Nanobody design against glycine cleavage system H protein

The target was glycine cleavage system H protein: MARVNLFFSKDHEWLRVEGDIAVVGITDYAQHELGDVVYVDLPPVGKELKKGDSGANIESVKAVSDVYAPVSGKIVEVNQNLSNTPVLINQEPFAAGWIFKISMTQTSELQELMDEKKYDEYLKGIAGE

The starting nanobody, numbered sequentially along its chain, was: QVQLQESGGGLVQAGGSLRLSCAASGRTSSLRSLGWFRKAPGKEREFVAAIFYRVNKIYYADSVKGRFAFSRDNAKNTVYLQMNSLKPEDTAVYYCVAMLLLERGGGGFGAEFYWGQGTQVTVSS

All structures and changes in binding described here came from prediction, and none was measured.

The first variant changed A to S at position 111 of the nanobody, in CDR3, where the alanine rested against target V64. It was expected to be a weaker binder than the starting design, which remained the reference. The serine found no steady partner, binder L101 left V64, and binder F109 lost both its contact with target N57 and its backbone hydrogen bond to target D66. In this loop setting, an unpaired hydroxyl may have unsettled the neighbouring residues.

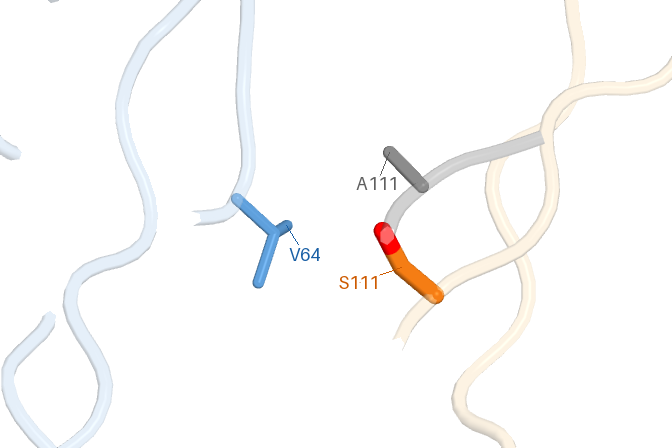
A to S at position 111 near target V64, with the old side chain gray, the new one orange and target residues blue. Each close-up shows one of several predicted models, with close polar atoms joined by dashes; the text goes by what most predictions agree on, which may be fewer bonds.

In CDR2, R54 lay against target Y39 and hydrogen bonded to it. Changing R to S at position 54 was predicted to be tolerated, with no clear gain, and was not kept. The serine still touched Y39 and formed a hydrogen bond to target E59, so one polar contact may have made up for another.

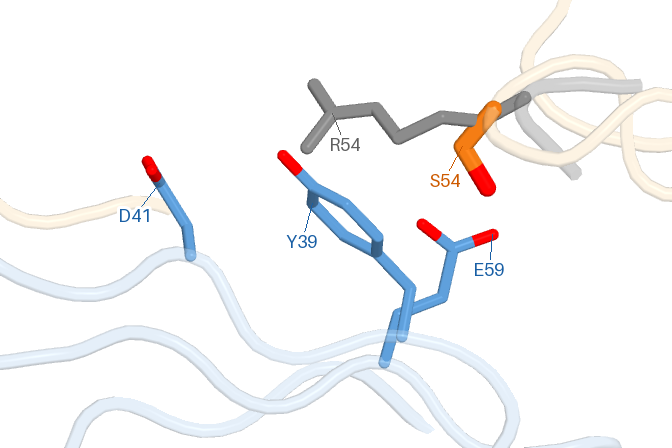
R to S at position 54, with target Y39, D41 and E59.

The next variant combined R to Y at position 54 with two CDR3 mutations, L to A at position 101 and F to W at position 113. The original residues touched target Y39, V64 and K62, respectively. The combination was predicted to be severely damaging, and no reliable binding arrangement emerged. Trimming a hydrophobic side chain while introducing bulky rings could have spoiled the fit, but the effects could not be separated.

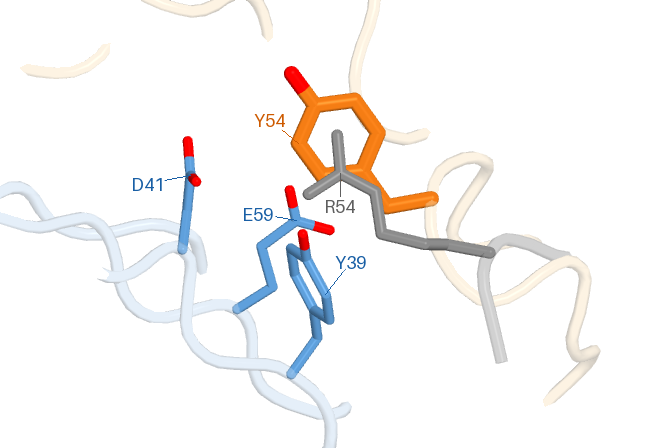
R to Y at position 54, with target Y39, D41 and E59.

Binder G110, in CDR3, only grazed target V64. With G to F at position 110, affinity was expected to stay about the same, and the reference stood. The ring made no lasting contact with the target, which suggested that the added hydrophobic surface had nothing to bury itself against.

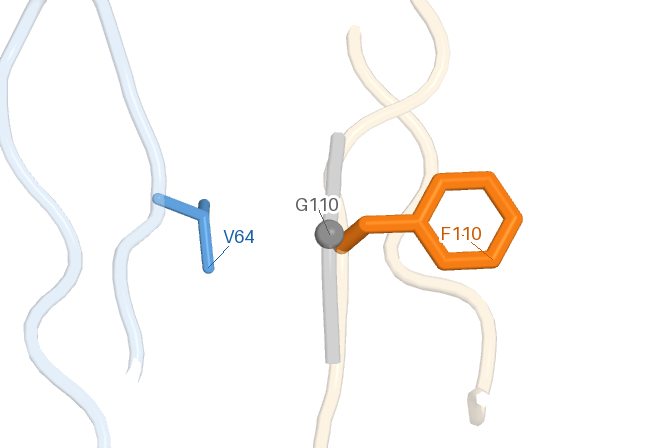
G to F at position 110, with target V64.

Another variant joined R to S at position 54, F to R at position 109 and G to Q at position 110. In the reference, R54 engaged target Y39, F109 lay against target N57 with a backbone hydrogen bond to D66, and G110 brushed target V64. The set was predicted to be tolerated but no better, and was left behind. S54 again reached Y39 and E59, while Q110 had no steady partner. R109 preserved the phenylalanine's contacts and added a salt bridge to target D41, so a new charge pair did not guarantee a net gain.

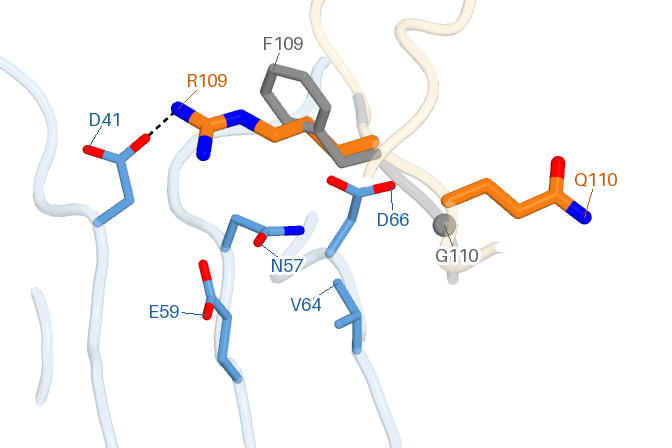
F to R at position 109 and G to Q at position 110, with target D41, N57, E59, V64 and D66.

The mutation of Y to F at position 59 removed the hydroxyl from a CDR2 ring that sat against target V38 and V61. It was expected to leave affinity essentially unchanged and was not adopted. Phenylalanine touched both valines, implying that the ring, more than its hydroxyl, was what suited this nonpolar patch.

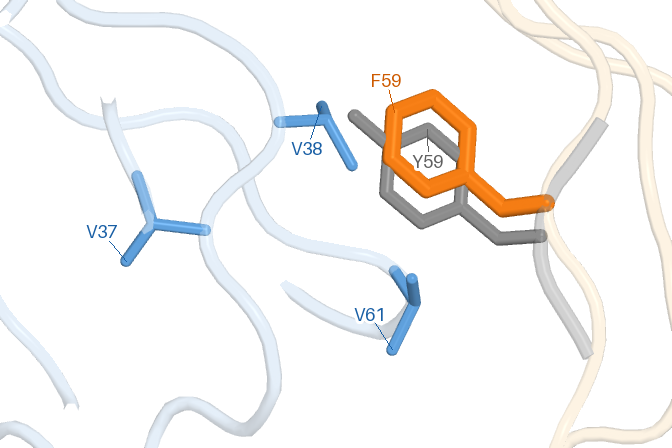
Y to F at position 59, with target V37, V38 and V61.

Next came F to Y at position 52 in CDR2, together with G to P at position 107 and G to S at position 108 in CDR3. F52 contacted target V38, S60 and V61; both glycines skimmed target S54, and G108 also grazed target D66. These mutations were expected to reduce affinity. Y52 kept the valines and hydrogen bonded to the V61 backbone, but P107 and S108 made no steady contact. The nanobody shifted, breaking the hydrogen bonds from its R54 to target Y39 and from its F109 to D66, along with its R104 salt bridge to D66. Either the added hydroxyl or the loss of flexible glycines could have caused the shift.

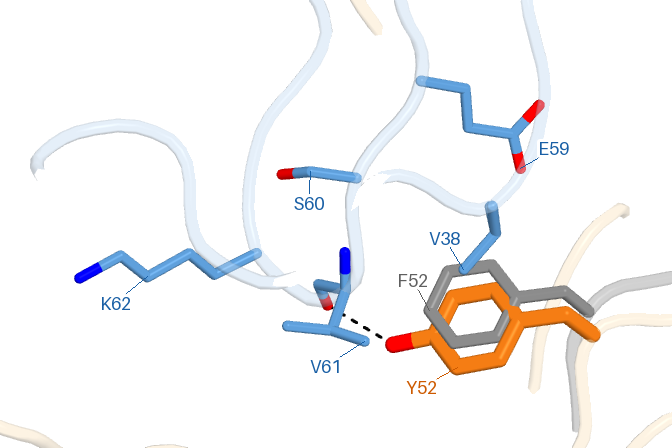
F to Y at position 52, with target V38, E59, S60, V61 and K62.

In the same glycine run, G to V at position 106 replaced a residue that made only glancing contact with target S54. The variant was expected to be a weaker binder. Valine gained no stable contact, and binder F109 lost its hold on target N57 and D66. A branched residue allows fewer backbone shapes than glycine, which may explain an effect farther along the loop.

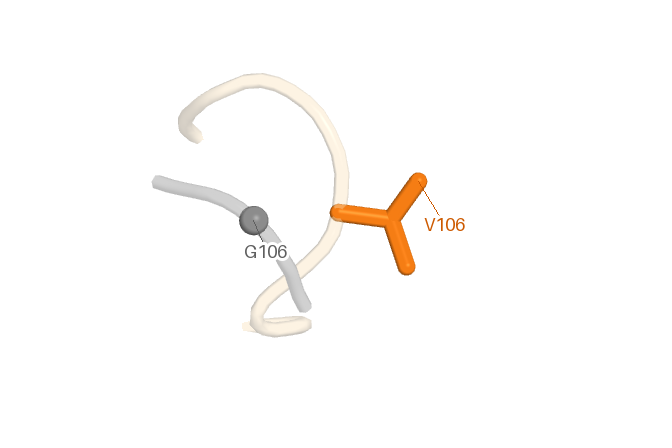
G to V at position 106, with the old binder laid onto the new pose and no target residue close enough to draw.

Binder L101 leaned on target V64, and L to I at position 101 altered its branching without changing its size. This was predicted to be tolerated, leaving the starting design as the reference. Isoleucine still met V64, apparently serving the same hydrophobic role, although the hydrogen bond between binder R54 and target Y39 disappeared.

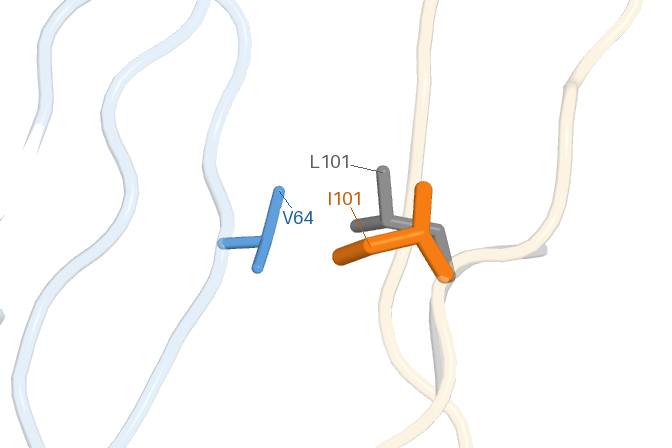
L to I at position 101, with target V64.

A CDR3 variant combined E to V at position 103, F to R at position 109 and F to L at position 113. E103 had no steady target contact, F109 engaged target N57 and D66, and F113 lay against target K62. Together the mutations were expected to enhance affinity, and this variant became the reference.

R109 formed a salt bridge with target D41, stayed against N57 and made backbone hydrogen bonds to N57 and D66. V103 had no steady partner, and L113 scarcely reached K62. Elsewhere, binder M99 gained target A63, while binder R54 lost its hydrogen bond to target Y39, Y59 left target V61 and L101 left target V64. Removing a negative charge and adding a positive one plausibly suited this acidic site. Still, R109 had already appeared in a neutral combination, and no single mutation could be credited.

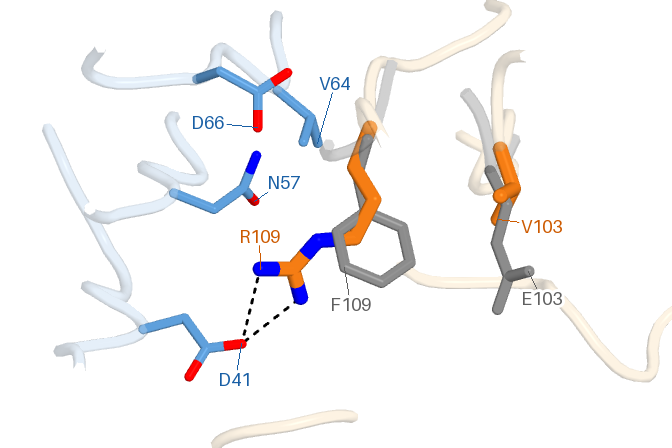
F to R at position 109 and E to V at position 103, with target D41, N57, V64 and D66.

On this new reference, where A111 still rested against target V64, A to S at position 111 was tried again. This time it was predicted to be advantageous, and it was carried into the reference. Serine touched target A63 and V64 and hydrogen bonded to the V64 backbone. Binder L101 regained V64, and binder R32 settled against target E59. Since the same mutation had been unfavorable in the starting design, the altered CDR3 probably now held the serine where it could find a partner.

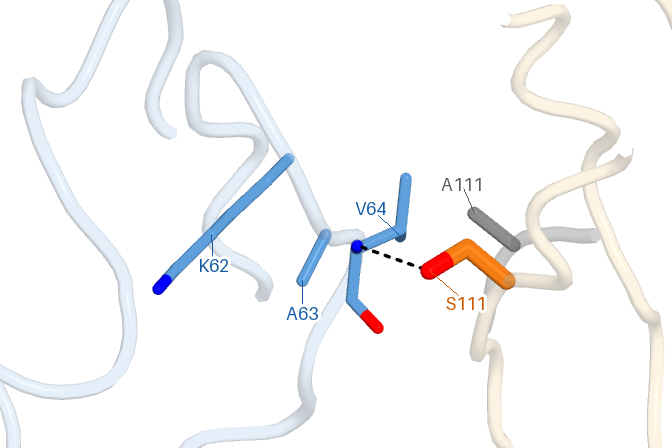
A to S at position 111, with target K62, A63 and V64.

The following variant carried R to K at position 32 in CDR1, R to W at position 54 and L to W at position 101. R32 formed a salt bridge with target E59, R54 by now paired with target D41 while touching Y39, and L101 met target V64. A much weaker binder was expected, and the variant could not be placed on the target with confidence. Disturbing two charge pairs and crowding the interface with tryptophans were both possible causes.

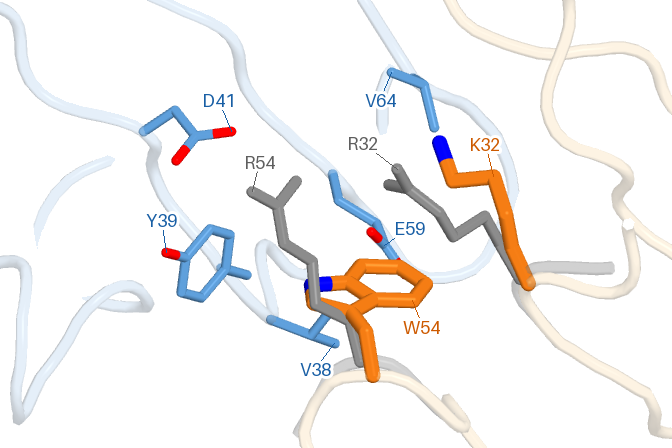
R to W at position 54 and R to K at position 32, laid onto the earlier design's pose, with target V38, Y39, D41, E59 and V64.

F to L at position 52 was then combined with G to L at position 110 and S to D at position 111. F52 covered target V38 and V61, G110 grazed target V64, and S111 held target A63 and V64. The set was expected to reduce affinity sharply and gave no dependable model of the complex. Aspartate may have put a charge against nonpolar residues on an already acidic surface, though the lost ring or glycine could also have mattered.

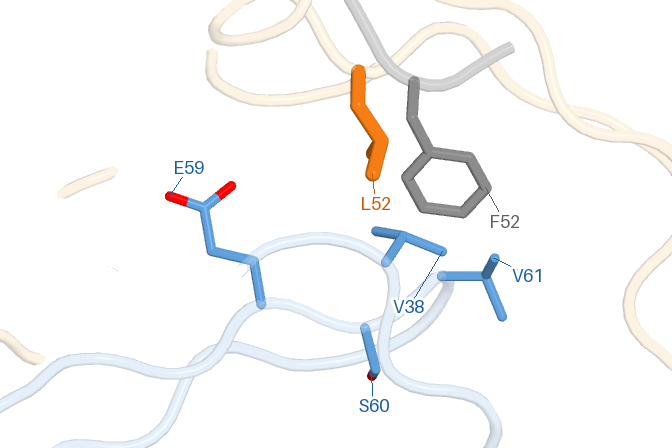
F to L at position 52, with target V38, E59, S60 and V61.

Within CDR3, M to F at position 99 came with R to Y at position 104 and G to E at position 110. M99 lay among target E59, K62, A63 and V64, R104 paired with target D66, and G110 brushed V64. The variant was predicted to be highly damaging, and its placement was too uncertain to assign contacts. A rigid ring might have fitted poorly at 99, and the more negative loop might have been repelled by the target's acidic residues.

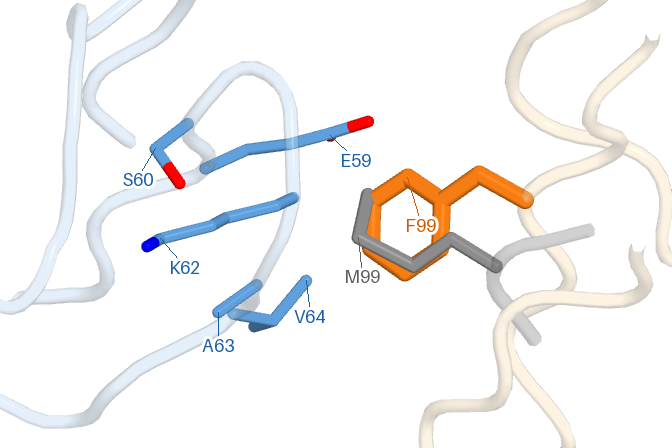
M to F at position 99, with target E59, S60, K62, A63 and V64.

On its own, M to L at position 99 replaced that same methionine amid target E59, K62, A63 and V64. Affinity was expected to be greatly reduced. Leucine retained only K62 and A63. Binder R32 no longer lay closely against E59, binder R104 lost its salt bridge to target D66, and binder R109 took up that bridge but lost its backbone hydrogen bond to target N57. The long, unbranched methionine probably spanned a space that leucine could not, helping to position the polar contacts around it.

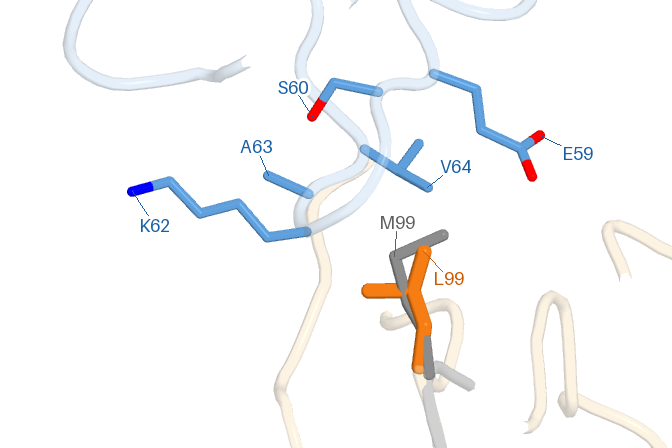
M to L at position 99, with target E59, S60, K62, A63 and V64.

The best design carried E to V at position 103, F to R at position 109, A to S at position 111 and F to L at position 113, and was expected to be a far stronger binder than the start. Its sequence was: QVQLQESGGGLVQAGGSLRLSCAASGRTSSLRSLGWFRKAPGKEREFVAAIFYRVNKIYYADSVKGRFAFSRDNAKNTVYLQMNSLKPEDTAVYYCVAMLLLVRGGGGRGSELYWGQGTQVTVSS

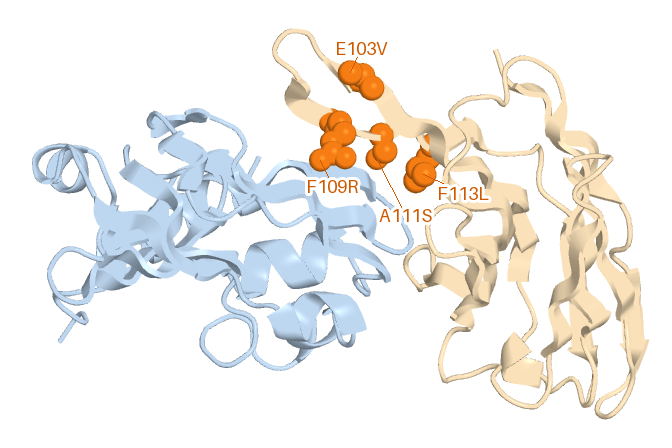
The whole final complex, with the target pale blue, the binder pale orange and side chains that differ from the start as orange spheres.

The predictions favored a binder that covered the target's valines with nonpolar side chains and met its acidic residues with arginines. Binder F47, F52 and Y59 put rings on the target's V38 and V61 patch, with phenylalanine also acceptable at 59, while binder F37 met target K62 and V55 met target Y39. Around target V64, the preference was for methionine at binder position 99, leucine or isoleucine at 101, and serine at 111, the last only alongside the other retained CDR3 mutations. Binder R32 paired with target E59, R54 and R109 with target D41, and R104 with target D66, although serine was tolerated at 54.

The clearest things to avoid were leucine at binder position 99 and valine in place of glycine at 106. Combinations that put large rings at 54, replaced F52 or added acidic residues to CDR3 were also disfavored, though their individual mutations were not isolated.